# Fitting a minibinder to an archaeal thioredoxin-like fold

A glycine lies in a strand of the target, its backbone hydrogen-bonded to a strand of the starting binder. The target is an archaeal thioredoxin-like fold domain-containing protein, and the binder is an 89-residue miniprotein. Every structure and binding effect described here is predicted by computation, not measured in a laboratory.

Target sequence: MEVKLEVFTSPTCPHCPVAIKAIKEISEKYKPYFKTKLVETNVRTPKGLKRARKFGITATPTIVIHGKEEKVGIRGVPTERQLILAIYDAMKEEMPLDLKEKFSQEEGILDSIRKFFSRKNRSIT

Starting binder: NKVKEKIRKIMFEVYKKYKEGKEMKLKMYDKKNGILYEIYSFEGEFYFILTKTKGGNAIFKLYEIKDENVKDFLKAMDEFIEENDIELV

The predicted pose of the binder on its target:
């Protein structure tokens, strides 16, 4: 599968180069599992600022993983665990068994709350 | 409970602003579970964000609520607020 990663950055953000490097290294490491398309959005441009406001983004770096129905975001420099869990969550793909064992992930309270709203509202989207 | 009544009043105002094409946001917090909720209108669209506030790097999910679903979504949110200890932010 291919997943779009949008990284919100600014020219003066000292952690933004660190986040981009981390994403590229993680993407290379997990190349057998998925392909990534990395897009950088500069919040100092009018268009970038508008997109940041749309997504409730108030700080850089912030990474947005574009899923089919929902977007999953990470505020700050992502860890490997955060990025991998967020990618599979956003894409609604079943994580391979070896990755499930490596990350020991549990469905977070966010998924339980999302499911609550989906049952009460047949489509949250 | 007066906090829940205030939250509902602000939520109604967010809906009114949404229908008027204006911007307004409600933020509320579930301290027990560490979840920040935001519902808001922006440029004629209606959004819902859930943020897990663990550690330094917060993970969030963002949803655009289609206009035809906004009323049902707000009804579900009202029931959720009633069933849980939610703080106004």
């Amino acid at each position: 599968m291919e997943v779009k990663l949008e990284v919100f950055t600014s020219p003066t953000c000292p952690h933004c180069p660190v986040a981009i490097k981390a994403i590229k290294e993680i993407s290379e490491k997990y190349k057998p599992y998925f392909k990534t398309k990395l897009v950088e959005t500069n919040v100092r441009t009018p268009k970038g600022l508008k997109r940041a406001r749309k997504f409730g983004i108030t700080a850089t770096p912030t990474i947005v993983i574009h899923g089919k129905e929902e977007k999953v975001g990470i505020r700050g420099v992502p860890t490997e665990r955060q990025l991998i869990l967020a990618i599979y969550d956003a894409m609604k793909e079943e994580m391979p068994l070896d990755l499930k064992e490596k990350f020991s992930q549990e469905e977070g309270i966010l998924d339980s709350i999302r499911k609550f709203f989906s049952r009460k509202n047949r489509s949250i989207t | 409970n007066k906090v829940k009544e205030k939250i509902r009043k602000i939520m109604f105002e967010v809906y009114k602003k949404y229908k008027e094409g204006k911007e307004m946001k409600l933020k509320m917090y579930d301290k027990k579970n560490g979840i920040l909720y935001e519902i808001y209108s922006f440029e004629g669209e209606f959004y819902f964000i859930l943020t897990k506030t663990k550690g330094g790097n917060a993970i969030f999910k963002l949803y655009e609520i289609k206009d035809e679903n906004v009323k049902d979504f707000l009804k579900a949110m009202d029931e959720f607020i009633e069933e849980n200890d939610i703080e106004l932010v």

Each round makes substitutions in the baseline, the best binder so far, and is compared with it.

## Round 1: p.Lys66Phe

Is p.Lys66Phe estimated to strengthen, weaken or preserve binding? Weaken it, by this estimate.

The binder's loop residue Lys66 only grazes the target's Thr125. Phenylalanine rests against it, but elsewhere the binder loses contacts with the target's Leu110 and Arg75, which may outweigh that gain.

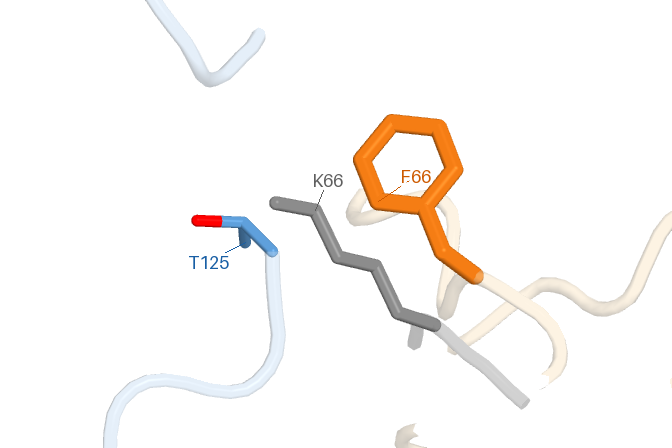
p.Lys66Phe beside target Thr125, with the old side chain gray, the new one orange and target residues blue. The close-ups each come from a single predicted structure, whose polar contacts are dashed; the text goes by what most predictions agree on, which may be fewer bonds.

## Round 2: p.Tyr47Phe

Could p.Tyr47Phe boost affinity for the target? Yes, predicted binding improves, and this becomes the baseline.

Either ring at this binder strand position lies against the target's Lys54, so the hydroxyl seems dispensable. The binder's Glu45 gains a salt bridge to that same lysine, which may account for part of the benefit.

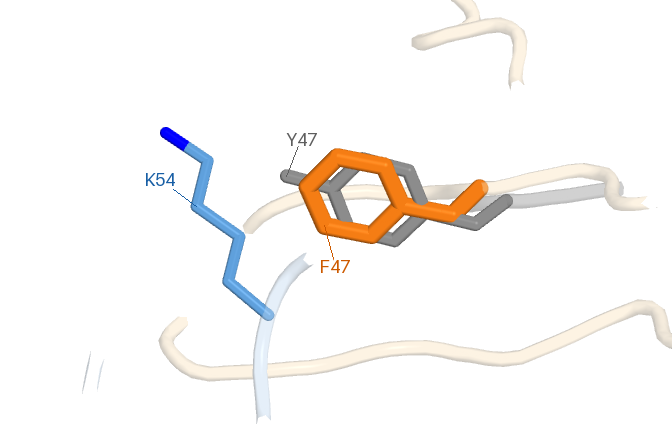
p.Tyr47Phe next to target Lys54.

## Round 3: p.Phe42Asp

Should we expect p.Phe42Asp to leave binding intact or change it? Change it, much for the worse, in the prediction.

The binder's Phe42 sits on a strand against the target's helical Lys50, Arg53 and Lys54. Aspartate looks like a natural partner for them, yet makes no lasting contact. These side chains have long hydrocarbon stems, which a broad ring probably covers better than a short acid can.

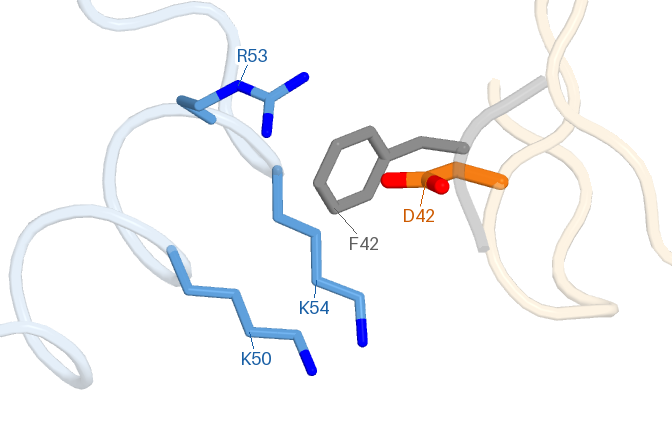
p.Phe42Asp with target Lys50, Arg53 and Lys54.

## Round 4: p.Tyr40Trp

Does p.Tyr40Trp improve on the baseline? No, computed binding declines sharply.

On the same binder strand, Tyr40 hydrogen-bonds to the backbone of the target's Lys54. Tryptophan loses that bond and merely brushes target Arg53 and Lys54, while the binder's Phe42 parts from target Lys50. The bulkier ring apparently cannot replace a well-placed hydroxyl.

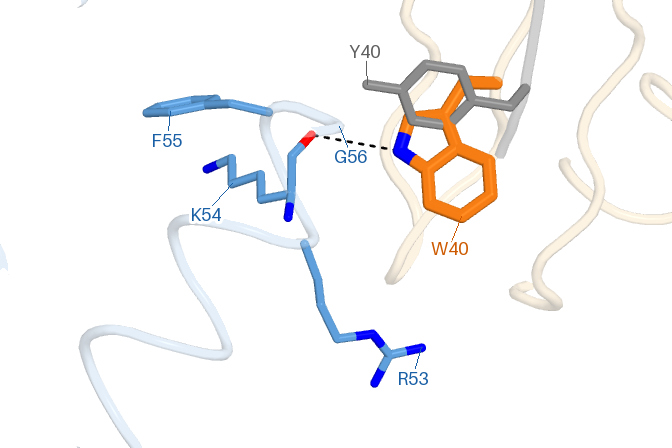
p.Tyr40Trp near target Arg53, Lys54, Phe55 and Gly56.

## Round 5: p.Phe60Trp

If p.Phe60Trp were built, would it beat the baseline? Probably not; it is predicted to fall far short.

The binder's Phe60 lies over the target's Thr62 and Gly73 and pairs backbones with that glycine. Tryptophan keeps all this and also reaches target Ile57 and Val64, although some binder contacts with target Leu110 and Ile113 go. The local contacts do not explain so large a drop; the bigger ring may strain the fit.

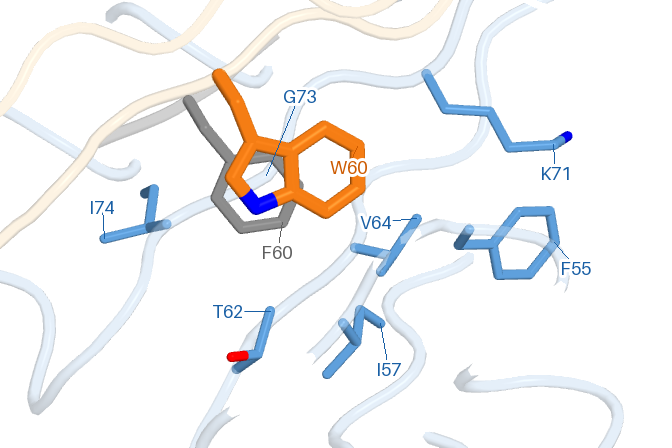
p.Phe60Trp among target Ile57, Thr62, Val64 and Gly73.

## Round 6: p.Tyr40Arg and p.Glu43Asp

Do p.Tyr40Arg and p.Glu43Asp together strengthen binding? No, modelled binding gets weaker.

The binder's Arg40 bonds to the backbone of the target's Arg53 as well as Lys54, but brings positive charge to an already positive helix. In the adjoining binder loop, Asp43 keeps the salt bridge to target Lys50 without the longer glutamate's packing. Either change could be responsible.

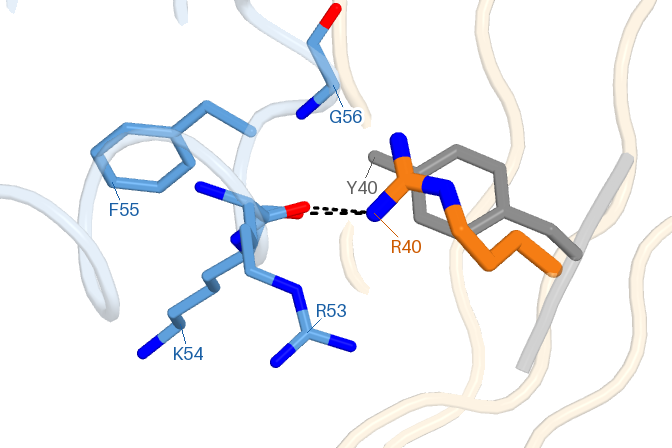
p.Tyr40Arg near target Arg53, Lys54, Phe55 and Gly56.

## Round 7: p.Ile59Gln

What is the best estimate for p.Ile59Gln: stronger, weaker or unchanged binding? Weaker, by this estimate.

From the binder's pairing strand, Ile59 nestles against the target's Ile74, Gln82 and Ile109. Glutamine makes only glancing contacts in this area. A flexible, polar side chain probably suits the largely nonpolar spot less well than a compact, branched one.

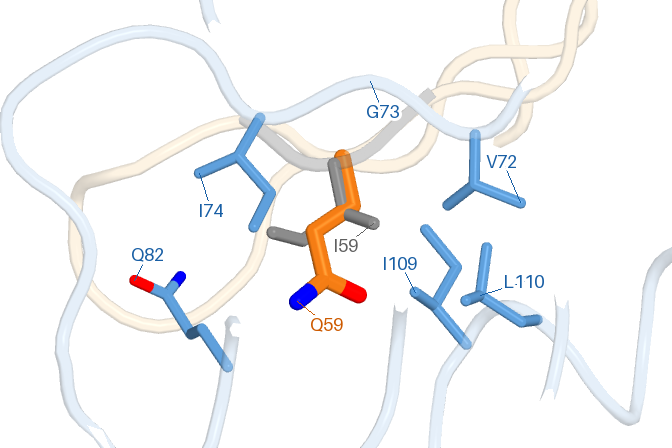
p.Ile59Gln with target Ile74, Gln82, Ile109 and Leu110.

## Round 8: p.Glu23Arg and p.Phe60Arg

Could p.Glu23Arg with p.Phe60Arg boost binding? No, predicted binding falls steeply.

The binder's loop residue Glu23 had formed a salt bridge with the target's Arg53, and its Phe60 had covered target Thr62 and Gly73. The variant has no reliably modelled position on the target. Charge repulsion and the loss of the ring are both plausible causes, but cannot be separated.

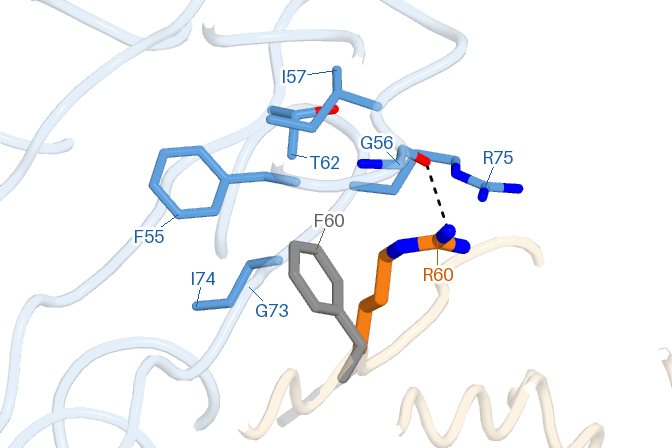
p.Phe60Arg near target Thr62, Gly73 and Arg75.

## Round 9: p.Tyr63Asn

Would p.Tyr63Asn leave binding intact or change it? Change it, and the prediction is far worse.

The binder's strand residue Tyr63 hydrogen-bonds to the target's Glu70 and Arg114 and touches its Leu110, Ile124 and Thr125. Asparagine holds none of these steadily, and the binder shifts on the target. The large ring may act as a brace that a short amide cannot supply.

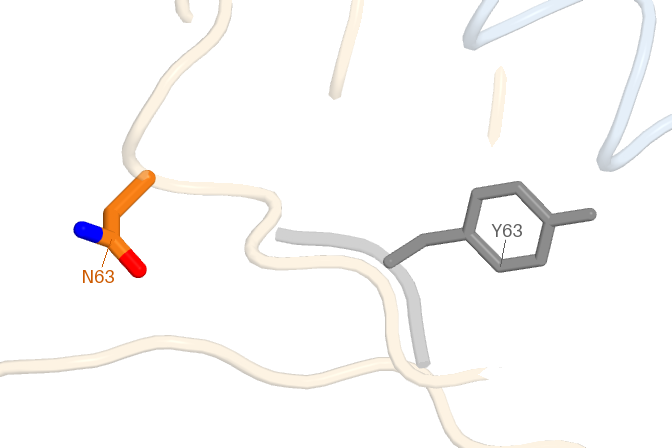
p.Tyr63Asn, with the old binder laid onto the new pose and no target residue close enough to draw.

## Round 10: p.Asn57Leu and p.Leu62Asp

Compared with the baseline, do p.Asn57Leu and p.Leu62Asp improve binding? No, computed binding declines heavily.

Both sit on the binder's pairing strand. Asn57 had hydrogen-bonded to the target's Gln82 and Val77 backbone, while Leu62 had leaned on target Phe55 and Lys71. No dependable arrangement of the complex emerges. Leucine lacks the bonding amide and aspartate puts charge at a greasy contact, so either could be at fault.

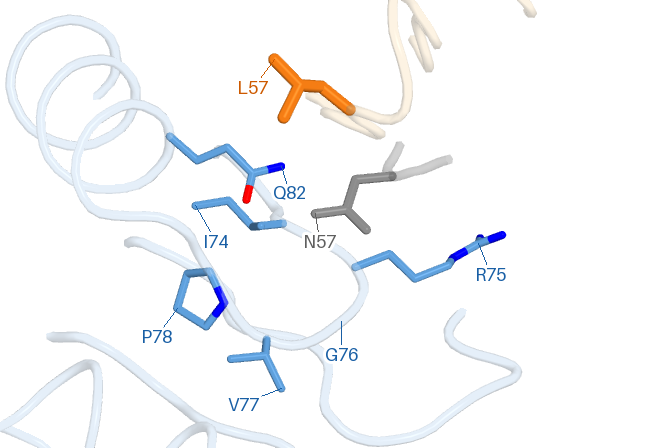
p.Asn57Leu near target Gly76, Val77 and Gln82.

## Round 11: p.Ile59Tyr and p.Ala76Trp

Would a binder carrying p.Ile59Tyr and p.Ala76Trp beat the baseline? Probably not; it is expected to trail far behind.

The binder's Tyr59 leaves isoleucine's partners for the target's Val72, Ala86 and Leu110, and hydrogen-bonds to target Asp89. On the binder helix, Trp76 keeps target Arg122 but trades Phe117 for Phe116 and Ile124. The larger rings may displace a better fit, though neither is tested alone.

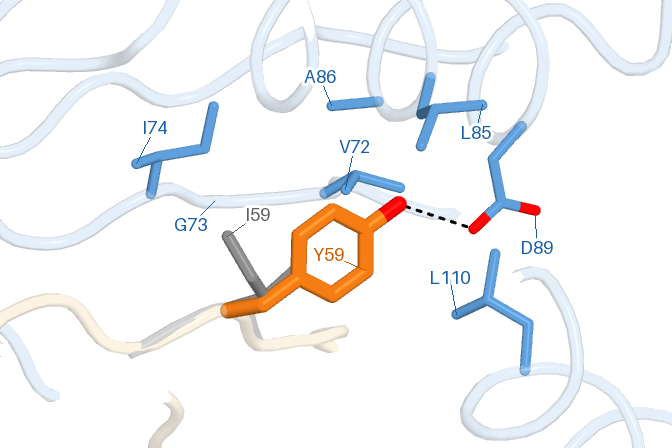
p.Ile59Tyr with target Val72, Ala86, Asp89 and Leu110.

## Round 12: p.Leu50Glu

Does p.Leu50Glu strengthen binding? Yes, predicted binding is stronger, making this the new baseline.

Like leucine, glutamate on this binder strand touches the target's Leu110 and Ile113, presumably through its hydrocarbon stem. Elsewhere, the binder gains hydrogen bonds to the backbone of target Leu110 and Thr125 while losing other contacts. An acid may suit this lysine- and arginine-rich stretch of the target, but the contacts give no clear explanation.

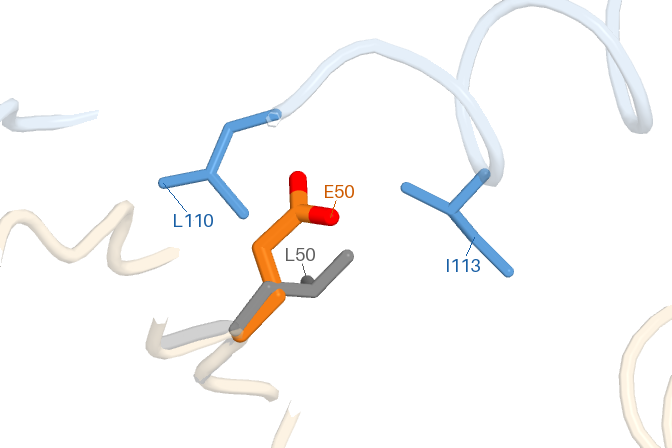
p.Leu50Glu against target Leu110 and Ile113.

## Round 13: p.Met77Leu

Is p.Met77Leu estimated to strengthen, weaken or preserve binding? Preserve it, by this estimate, so the baseline stays.

The binder's helical Met77 presses against the target's Ile113 and Phe117, which the shorter leucine only skims. Contacts gained elsewhere, including a hydrogen bond from binder Tyr40 to the backbone of target Gly56, may compensate.

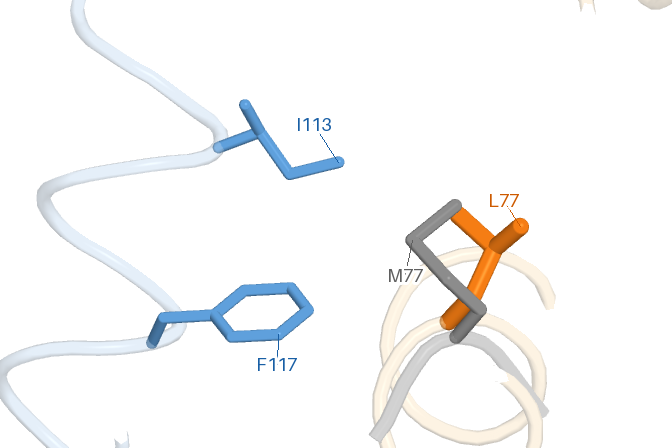
p.Met77Leu beside target Ile113 and Phe117.

## Round 14: p.Ala76Glu and p.Met77Leu

Could p.Ala76Glu combined with p.Met77Leu raise affinity? No, it likely lowers predicted affinity.

The binder's Glu76 meets the target's Phe116 and Lys120 in place of Phe117 and Arg122, and binder Leu77 also moves to Phe116. Since leucine alone was neutral, suspicion falls on glutamate, at least in this pairing. A small side chain may fit better beside these aromatic rings.

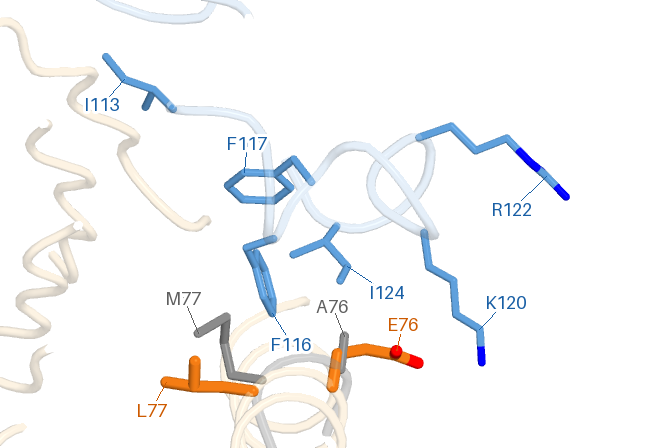
p.Ala76Glu and p.Met77Leu with target Phe116, Phe117, Lys120 and Arg122.

## Round 15: p.Ile49Met

Should we expect p.Ile49Met to change binding? No, modelled binding stays about level, and the baseline is kept.

The binder's strand residue Ile49 hardly reaches the target's Phe55 and Gly56. The longer methionine settles against Gly56, but this extra contact seems too marginal to matter.

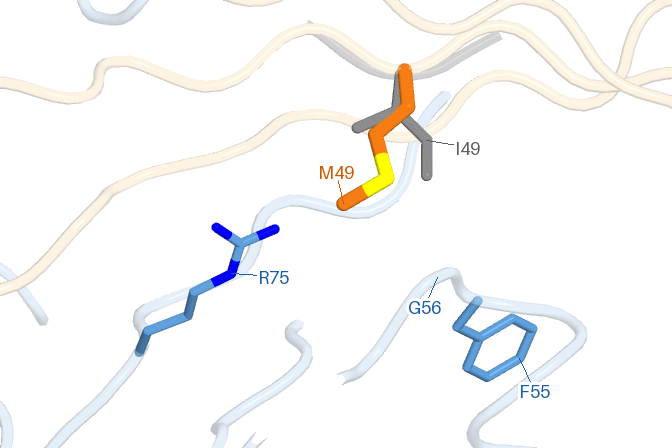
p.Ile49Met near target Phe55, Gly56 and Arg75.

## Round 16: p.Phe60Tyr and p.Glu79Met

Do p.Phe60Tyr and p.Glu79Met improve on the baseline? No, computed binding declines.

The binder's Tyr60 keeps phenylalanine's contacts and adds a hydrogen bond to the backbone of the target's Phe55. On the binder helix, Met79 still touches target Phe116 but forfeits glutamate's salt bridges to target Lys120 and Arg122. The lost charge pairing is a plausible cause, though the added hydroxyl could also carry a cost.

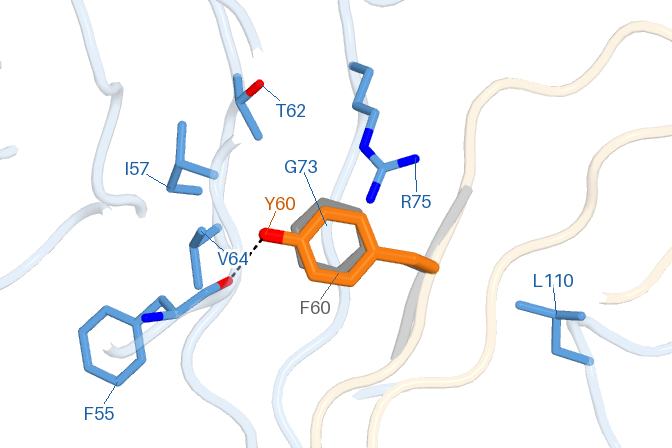
p.Phe60Tyr with target Phe55, Thr62, Gly73 and Arg75.

## Round 17: p.Tyr63Pro and p.Lys66Ser

If built, would the variant with p.Tyr63Pro and p.Lys66Ser outdo the baseline? Probably not; its predicted binding is far poorer.

The binder's Tyr63 had rested on the target's Glu70, Ile124 and Thr125, and its Lys66 had paired backbones with Thr125. The variant cannot be placed on the target with confidence. Proline removes the ring, as asparagine did, and tends to disrupt strands, so it is the likelier cause, but serine may contribute.

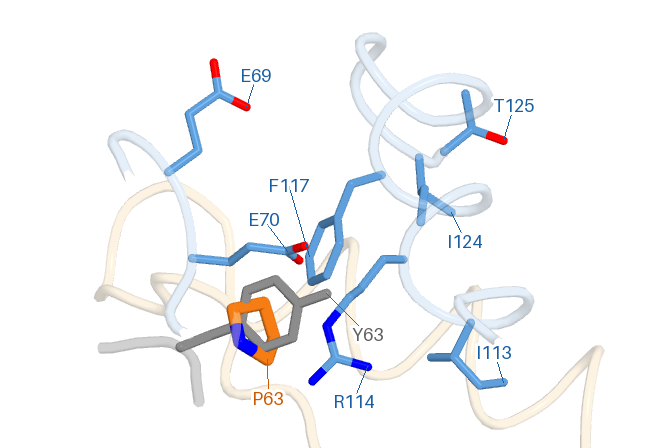
p.Tyr63Pro near target Glu70, Ile124 and Thr125.

## Round 18: p.Lys54Ile and p.Lys61Ile

Do p.Lys54Ile and p.Lys61Ile strengthen binding? Yes, predicted binding strengthens, and both enter the baseline.

The binder's own Lys54, on a strand, scarcely meets the target. Isoleucine there lies against target Ile109 and Ile113, and its backbone bonds to target Gln82. On the pairing strand, binder Ile61 gives up salt bridges to target Glu70 and Asp89, but sheds a like-charge encounter with target Lys92 and touches Glu70, Ile113 and Arg114. Better nonpolar coverage may explain the gain, though neither substitution can be credited alone.

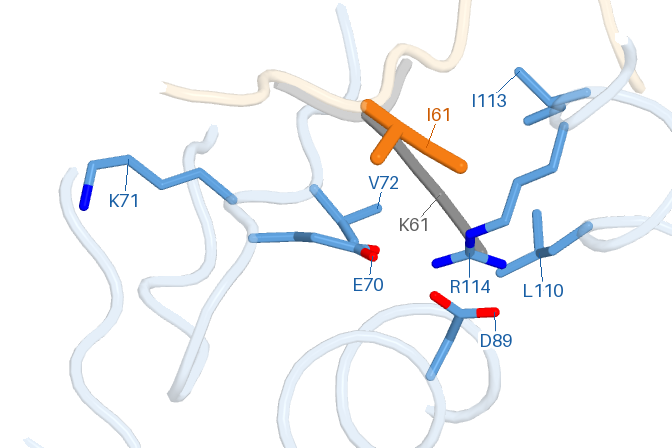
p.Lys61Ile with target Glu70, Asp89, Ile113 and Arg114.

## What the target wants from a binder

The best design carries p.Tyr47Phe, p.Leu50Glu, p.Lys54Ile and p.Lys61Ile. It is predicted to bind far better than the start, with a confidently modelled interface.

Final binder: NKVKEKIRKIMFEVYKKYKEGKEMKLKMYDKKNGILYEIYSFEGEFFFIETKTIGGNAIFILYEIKDENVKDFLKAMDEFIEENDIELV

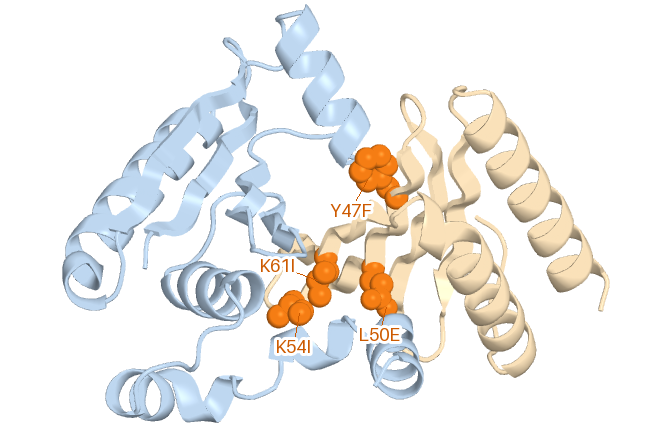
The final complex, with the target pale blue, the binder pale orange and side chains that differ from the start as orange spheres.

The predictions favor a binder strand whose residues 58, 60 and 62 pair backbones with the target's Arg75, Gly73 and Lys71. Along it, they favor isoleucine at 59, phenylalanine at 60 and tyrosine at 63. Asn57 and Leu62 also look worth keeping, though they were only changed together.

Against the target's basic helix, from Lys50 to Lys54, the predictions favor phenylalanines at binder positions 42 and 47 and a hydrogen-bonding tyrosine at 40, with nearby glutamates supplying salt bridges. Around the target's Ile109 to Phe117, they favor isoleucines at binder positions 54 and 61 as a pair, glutamate at 50, and a helix face of small Ala76 with nonpolar Phe73, Met77 and Phe80. Binder positions 49 and 77 tolerate the nonpolar swaps tried.

They argue against short polar replacements for the binder's rings at 42 and 63, tryptophan at 40 or 60, and glutamine at 59. Opposite charge or an added contact is not enough in these models when the side chain's shape fits poorly.